# Side-chain replacements in a minibinder against RfaH

The target was the transcription/translation regulatory transformer protein RfaH from Litorivicinus lipolyticus.

Target sequence: MQTHDGWLVIMSKPKAELDAKHQLGNQGFDVYLPMRPARARSQTPAQPVPLFPRYLFARLTAAAPSVMPIRSTRGVSQVVRFGTQMAWATDPLIQQIQEFEARLLAAGTPGRFKSGDRAEVLSGPFAGVTADVLKSDEARVVLLLTILGGQQPVSFNADILAPV

Starting binder sequence: QEEEEKEERAARRMYYILQFMQAFQEVMKKAPKKKRKKLRKAFIGALLKMVLEMEREEEEEEEQ

A model of the two together, with the target as the first chain:
Amino acid sequence: MQTHDGWLVIMSKPKAELDAKHQLGNQGFDVYLPMRPARARSQTPAQPVPLFPRYLFARLTAAAPSVMPIRSTRGVSQVVRFGTQMAWATDPLIQQIQEFEARLLAAGTPGRFKSGDRAEVLSGPFAGVTADVLKSDEARVVLLLTILGGQQPVSFNADILAPV
Amino acid sequence: QEEEEKEERAARRMYYILQFMQAFQEVMKKAPKKKRKKLRKAFIGALLKMVLEMEREEEEEEEQ
């Protein structure tokens, strides 16, 4: 029996990363789902989100020695391939991801915006509006909106903004 | 059929991220010690941009 020393790269169904992790763990796989802080909701502690949306890693174990059941596991869409071969992430690559995860968990996810950037609002009552970023932190971005001929600072969750 | 194309594009994006990370490991093995901190900082910045763009693209596809 050939065993692989690395980690398979697993694509989950949309927003099913935690479900896939749980179901694969129940089958005996060693499962790593890297996480990061959400670019926060300002007043409430945010739950972590998957670092790579739709991706997690699974390692074969004595209790789960075969890749065959992975694709049919609840929450799993596919096992990622490079060309015709299944993708195996090496232990050093996983360690590198773990170090990146740890940095983000310790320091927070940096904001995508700084003062002077332009941003577009993607959802909510101001969807479609573009404006200058006045200031920002990890979770909140203050845009300077022009309303009825006047400029007003309005705070937004960074997750609903895009750079222009 | 259309879902398969979206998943193939997403798998390709993840492939490139992993290849970028592996290439960086090789760069760091060969880098002079005094340049490693600057290289790591640049790598972390680039990886973060890739990750955040991946999140935005996934959100756009769900809305459509």

Nothing was measured in a lab: every structure and every effect was a computational prediction.

## Step 1: Glu58Tyr + Glu62Gly

The modeled complex suggested that Glu58Tyr + Glu62Gly, in the binder's second helix, left binding about where it started. Glu58 had only grazed target Pro53 and Arg54, whereas tyrosine lay against both and hydrogen-bonded to the backbone of target Lys15. Gly62 gave up the salt bridge to that lysine. Gain and loss may have cancelled, and the starting design remained the baseline.

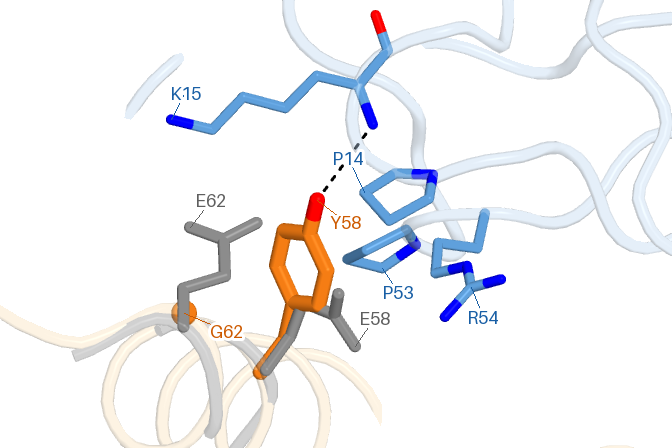
Glu58Tyr + Glu62Gly near target Lys15, Pro53 and Arg54, with the old binder laid onto the new pose, old side chains gray, new ones orange and target residues blue. Throughout, dashed lines are the polar contacts of just the one model drawn; the text follows the consensus of the predictions, so the two can differ.

## Step 2: Met14Ile + Leu47Pro

With Met14Ile + Leu47Pro in the binder, predicted binding went down sharply. Met14, in the first helix, had rested against target Phe52 and Tyr55, and Leu47, in the second, against target Phe100. The variant could not be placed reliably, so its contacts were unknown. Proline disrupts helices and branched isoleucine is less adaptable than methionine, so either could have contributed. Both were dropped.

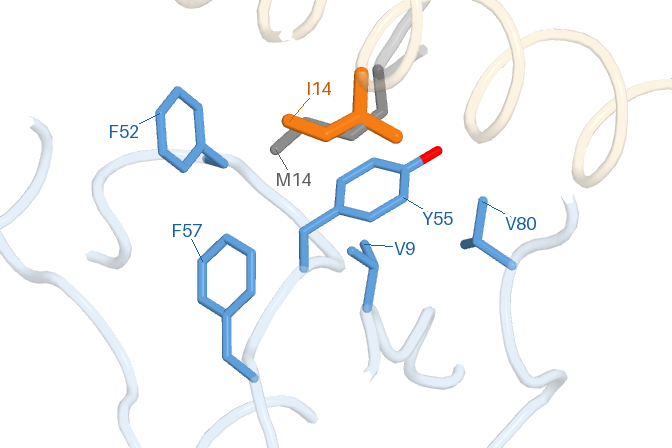
Met14Ile laid onto the earlier design's pose, among target Val9, Phe52, Tyr55, Phe57 and Val80.

## Step 3: Gln22Asn + Glu59Arg

Once the binder acquired Gln22Asn + Glu59Arg, the complex was predicted to be about as stable as before. The shorter amide at first-helix position 22 kept only a faint contact with target Leu93, and position 59 had no lasting partner with either charge. Both seemed peripheral, and the baseline stood.

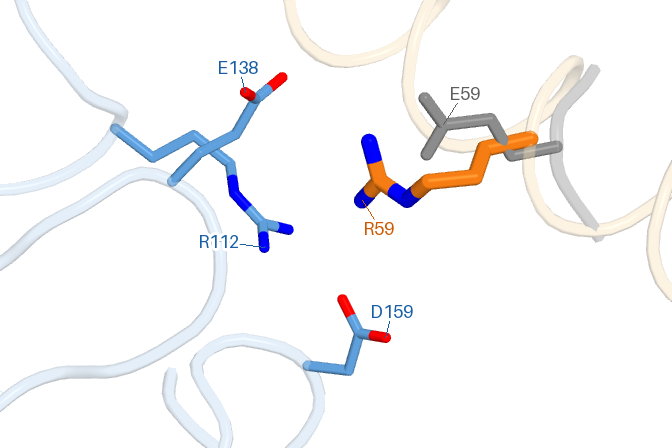
Glu59Arg, shown with target Arg112, Glu138 and Asp159.

## Step 4: Ile44Asp

For the Ile44Asp variant, predicted binding improved. In the second helix, isoleucine had leaned on target Phe100 and Arg103. Aspartate kept the phenylalanine contact and formed a salt bridge with the arginine, a charge pairing that plausibly explained the gain.

Elsewhere, binder Met21 gained a backbone hydrogen bond to target Gln96, and binder Arg40 came against target Arg103 despite their like charges. Binder Phe43 and Leu48 lost their respective contacts with target Gln96 and Pro110. This variant became the baseline.

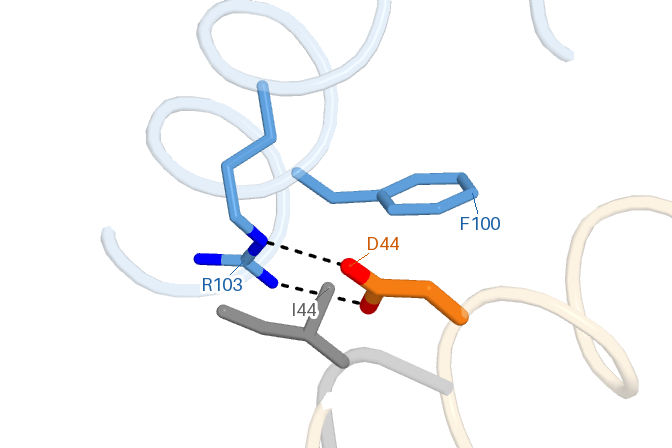
Ile44Asp beside target Phe100 and Arg103.

## Step 5: Met14Phe

The model suggested that Met14Phe did not appreciably change binding versus the baseline. The ring retained methionine's contacts with target Phe52 and Tyr55 and also reached Val9 and Phe57. However, binder Leu18 lost target Phe82, and binder Glu55 lost its salt bridge to target Arg39. This hydrophobic patch apparently had room for a ring without rewarding it, and Met14 stayed.

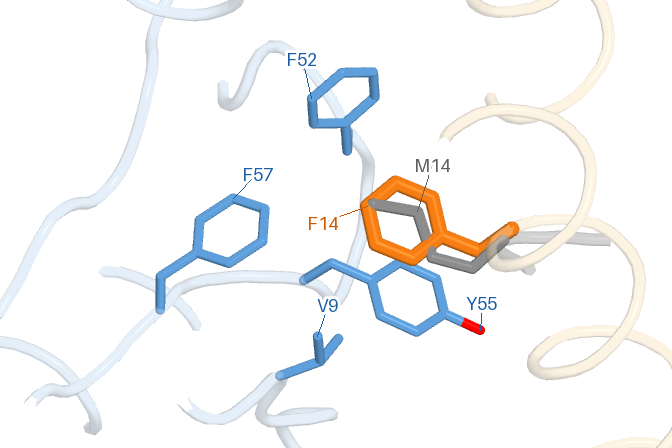
Met14Phe among target Val9, Phe52, Tyr55 and Phe57.

## Step 6: Ala10Lys + Tyr15Arg

When Ala10Lys + Tyr15Arg was made in the first helix, computed binding went up. Lys10 preserved the backbone hydrogen bond to target Tyr55 but brought a positive charge near target Arg54. Arg15 lay against target Phe82, as tyrosine had. Farther away, binder Leu48 regained target Pro110 and binder Glu62 settled against target Lys15. The local contacts did not explain the improvement, and neither replacement could be credited alone. Both entered the baseline.

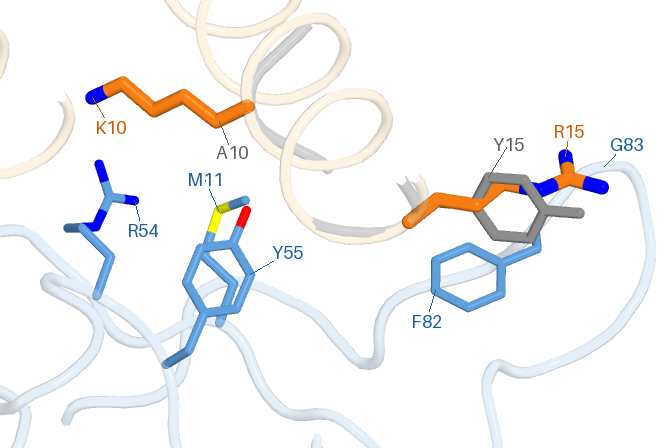
Ala10Lys + Tyr15Arg with target Met11, Arg54, Tyr55 and Phe82.

## Step 7: Gln22Thr + Leu48His

With the binder carrying Gln22Thr + Leu48His, the complex was expected to be roughly as stable as the baseline. Thr22 only brushed target Leu93 and Gln96, where glutamine had sat against Leu93. In the second helix, His48 exchanged leucine's contacts with target Thr109 and Pro110 for one with Leu104. Those particular contacts seemed replaceable, and the pair was not kept.

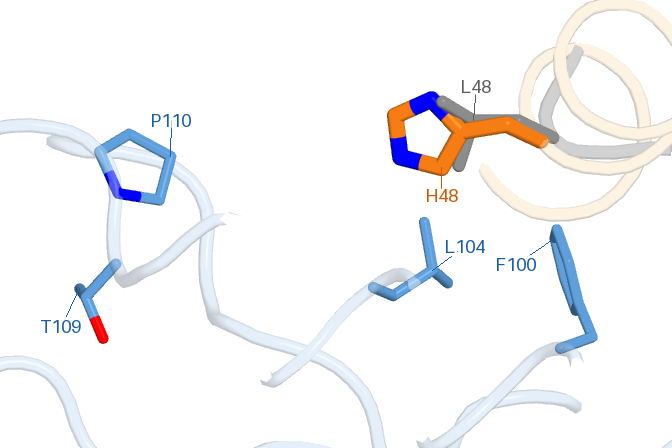
Leu48His with target Phe100, Leu104, Thr109 and Pro110.

## Step 8: Lys10Glu + Leu18Met

For the Lys10Glu + Leu18Met variant, modeled binding persisted essentially unchanged. Glu10 turned the like-charge pairing with target Arg54 into a salt bridge and kept the backbone bond to target Tyr55. Met18 added target Val9 and Ala89 to leucine's partners, Phe82 and Leu93. Binder Glu3 also paired with Arg54, but binder Lys6 came close to that positive charge, and binder Gln22 lost Leu93. The richer contacts brought no net benefit, so the baseline held.

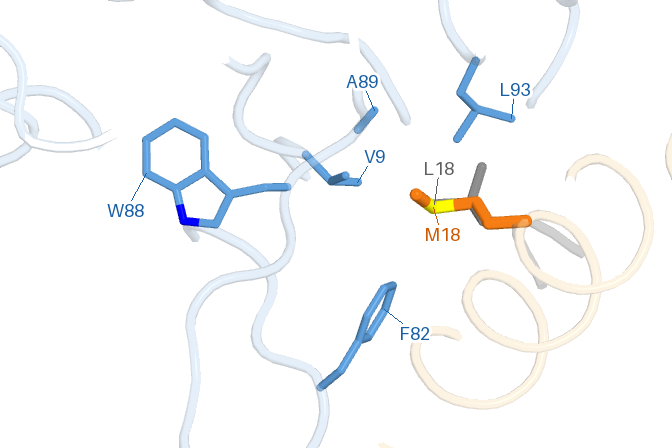
Leu18Met among target Val9, Phe82, Ala89 and Leu93.

## Step 9: Arg40Glu + Leu47Phe

The modeled complex suggested that Arg40Glu + Leu47Phe, both in the second helix, loosened binding. Glu40 replaced a like-charge contact with target Arg103 by a salt bridge, and Phe47 reached target Phe52 as well as Phe100. Both looked favorable, so the contacts did not account for the loss. The ring may have been too bulky, but it was not tested alone. Neither replacement was retained.

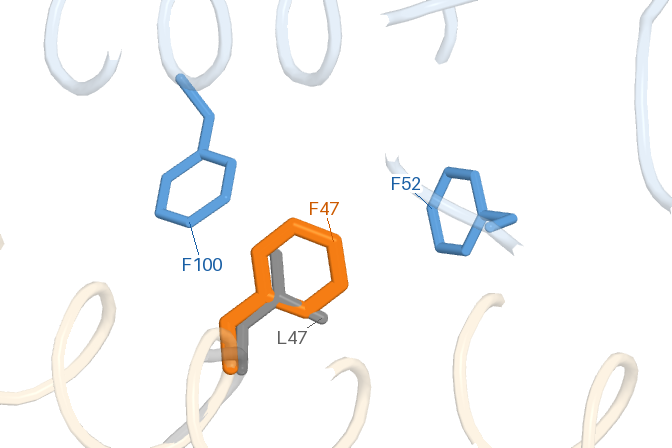
Leu47Phe beside target Phe52 and Phe100.

## Step 10: Ile17Tyr + Glu58Tyr

With Ile17Tyr + Glu58Tyr in place, predicted binding fell steeply. Ile17, in the first helix, had lightly touched target Phe52, while Tyr17 found no steady partner. Tyr58 again met target Pro53, Arg54 and the Lys15 backbone, where glutamate had contacted only Arg54.

The first helix gained contacts with target Val9, Val80 and Arg81, but lost hydrogen bonds to target Gln78 and Gln96 from binder Glu7 and Met21. Because Tyr58 had been tolerated in step 1, Tyr17 was the likelier cause, though the backgrounds differed. The pair was discarded.

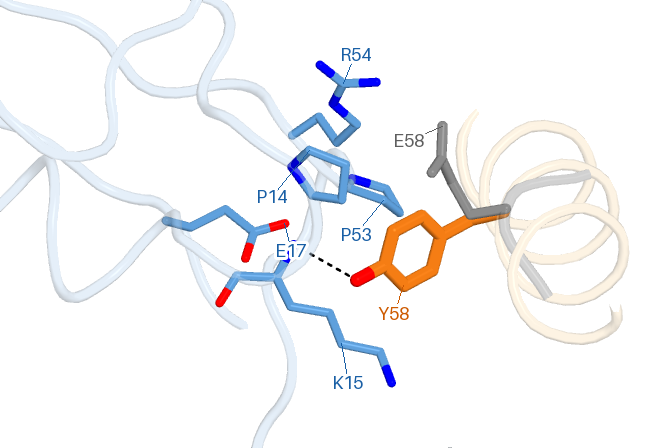
Glu58Tyr near target Pro14, Lys15, Pro53 and Arg54.

## Step 11: Gln25Gly + Val51Ile

After the binder took on Gln25Gly + Val51Ile, the computed complex was about as stable as before. Glycine removed the first-helix glutamine's hydrogen bonds to target Gln96 and the Pro92 backbone. The larger Ile51, in the second helix, kept target Leu51 and Phe52 and added Phe100. Extra hydrophobic contact may have offset the polar losses. The baseline was unchanged.

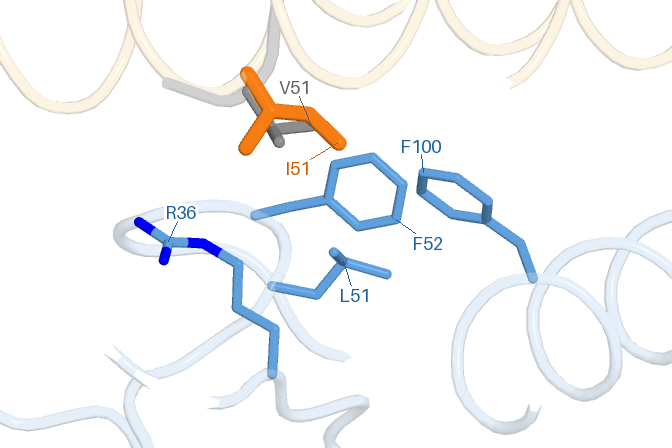
Val51Ile among target Arg36, Leu51, Phe52 and Phe100.

## Step 12: Ala11Asn + Leu52Tyr

For the Ala11Asn + Leu52Tyr variant, binding was predicted to improve. In the first helix, Ala11 had only skimmed the target. Asparagine hydrogen-bonded to target Tyr55 and Gln78 and rested against Val80. In the second helix, Tyr52 lay against target Arg36 as well as leucine's partner, Arg39, while binder Leu48 lost target Pro110.

A small amide can satisfy nearby polar groups, and an aromatic ring suits arginine's flat, charged end, so either replacement could have helped. Both joined the baseline.

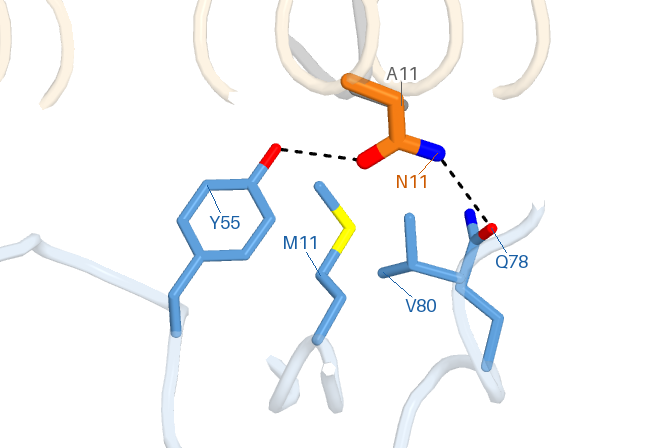
Ala11Asn with target Met11, Tyr55, Gln78 and Val80.

## Step 13: Gly45Ala

The model indicated that Gly45Ala made little difference to binding. Neither residue at this second-helix position held a contact with the target. Alanine generally favors helices more than glycine does, but no benefit appeared here, and Gly45 stayed.

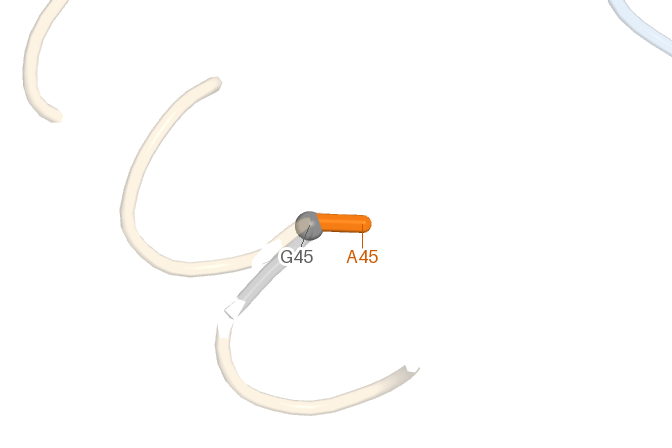
Gly45Ala, with no target residue close enough to draw.

## Step 14: Gln25Lys + Arg56Asp

When Gln25Lys + Arg56Asp was introduced, predicted binding stayed put. Lys25 lost glutamine's hydrogen bonds and merely grazed target Pro92 and Gln96. In the second helix, Asp56 formed salt bridges with target Arg39 and Arg41, where arginine had made no lasting contact. The two effects may have balanced, and neither replacement was carried forward.

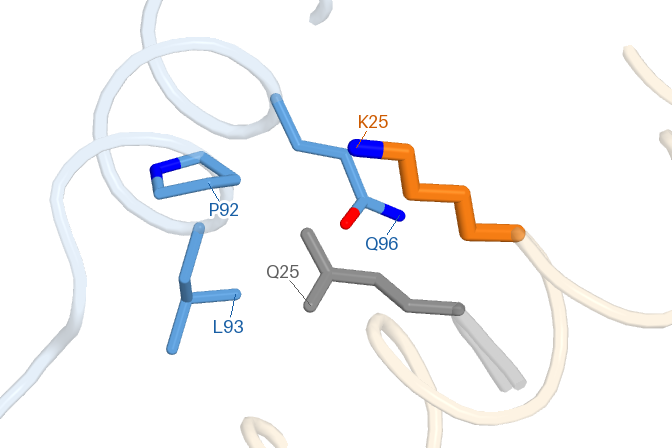
Gln25Lys near target Pro92, Leu93 and Gln96.

## Step 15: Phe24Gly + Lys37Glu

Given Phe24Gly + Lys37Glu in the binder, the complex was expected to remain about as stable. Phe24 had scarcely reached target Gln96, and glycine had no steady contact. Position 37 engaged the target with neither charge. Binder Met21 lost target Leu93 and binder Gln25 lost its hydrogen bond to target Gln96, apparently at little cost. The baseline stood.

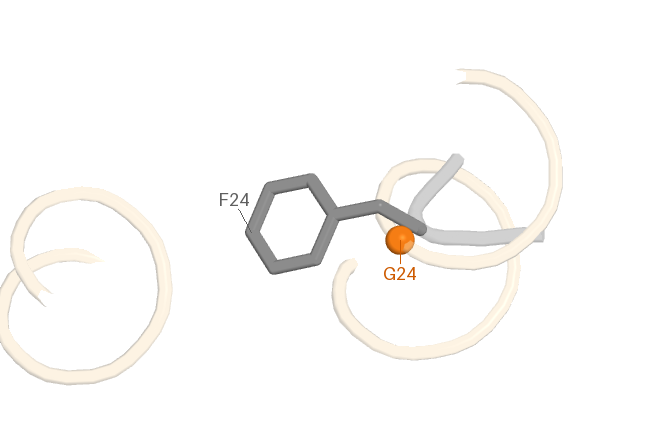
Phe24Gly, with the old binder laid onto the new pose and no target residue near enough to draw.

## Step 16: Glu7Asp

For the Glu7Asp variant, computed binding held roughly level. The shorter acid, early in the first helix, still touched target Met11 but lost the salt bridge to Arg54 and the hydrogen bonds to Ser77 and Gln78. Binder Glu58 took up a salt bridge with target Arg54, which may have compensated. Glu7 was retained.

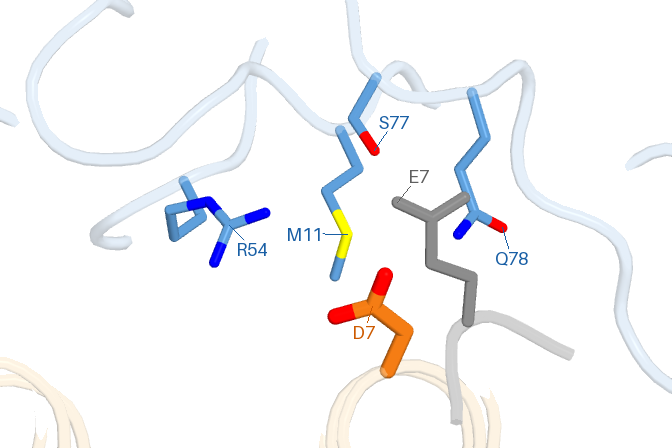
Glu7Asp with target Met11, Arg54, Ser77 and Gln78.

## Step 17: Leu47Val + Glu55Gln

The modeled complex suggested that Leu47Val + Glu55Gln, in the second helix, left binding much the same. The smaller Val47 still reached target Phe100. Neutral Gln55 gave up the salt bridge to target Arg36 and lay against target Pro53 instead. Neither leucine's full length nor that charge seemed essential, and the baseline was kept.

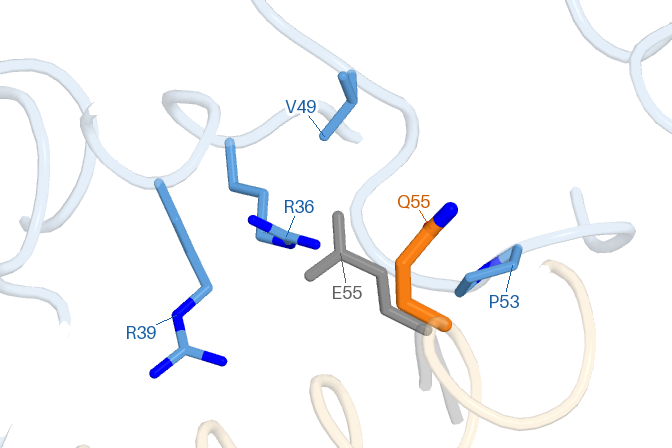
Glu55Gln among target Arg36, Arg39, Val49 and Pro53.

## The final design

The best design was the baseline from step 12, carrying Ala10Lys + Ala11Asn + Tyr15Arg + Ile44Asp + Leu52Tyr. It was predicted to bind far better than the starting design, and its interface was modeled with confidence.

Final binder sequence: QEEEEKEERKNRRMRYILQFMQAFQEVMKKAPKKKRKKLRKAFDGALLKMVYEMEREEEEEEEQ

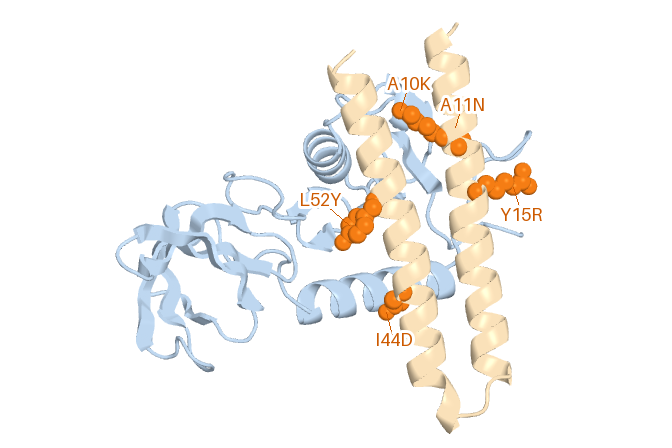
The whole final complex, with the target pale blue, the binder pale orange and side chains that differ from the start as orange spheres.

## What the predictions favored

The predictions favored two helices presenting a hydrophobic core. Binder Met14, Val51 and Met54 covered the area around target Phe52 and Tyr55, binder Leu18 and Met21 met target Leu93, and binder Leu47 met target Phe100. Phe14, Met18, Val47 and Ile51 were each tolerated in the binder, but none of those variants improved on its baseline.

Around that core, the clearest preference was for aspartate at binder position 44, facing target Arg103. A hydrogen-bonding amide at 11, toward target Tyr55 and Gln78, was favored together with an aromatic ring at 52, against target Arg36 and Arg39. Binder Lys10 and Arg15 also helped as a pair, for unclear reasons. Binder positions 7, 22, 25 and 55 were more forgiving.

The combinations to avoid were Met14Ile + Leu47Pro, Ile17Tyr + Glu58Tyr and, less severely, Arg40Glu + Leu47Phe. By inference, the safer choices were an aliphatic side chain at binder position 47, rather than proline or an aromatic ring, and no bulky ring at 17. An added salt bridge or a broader contact did not by itself ensure better predicted binding.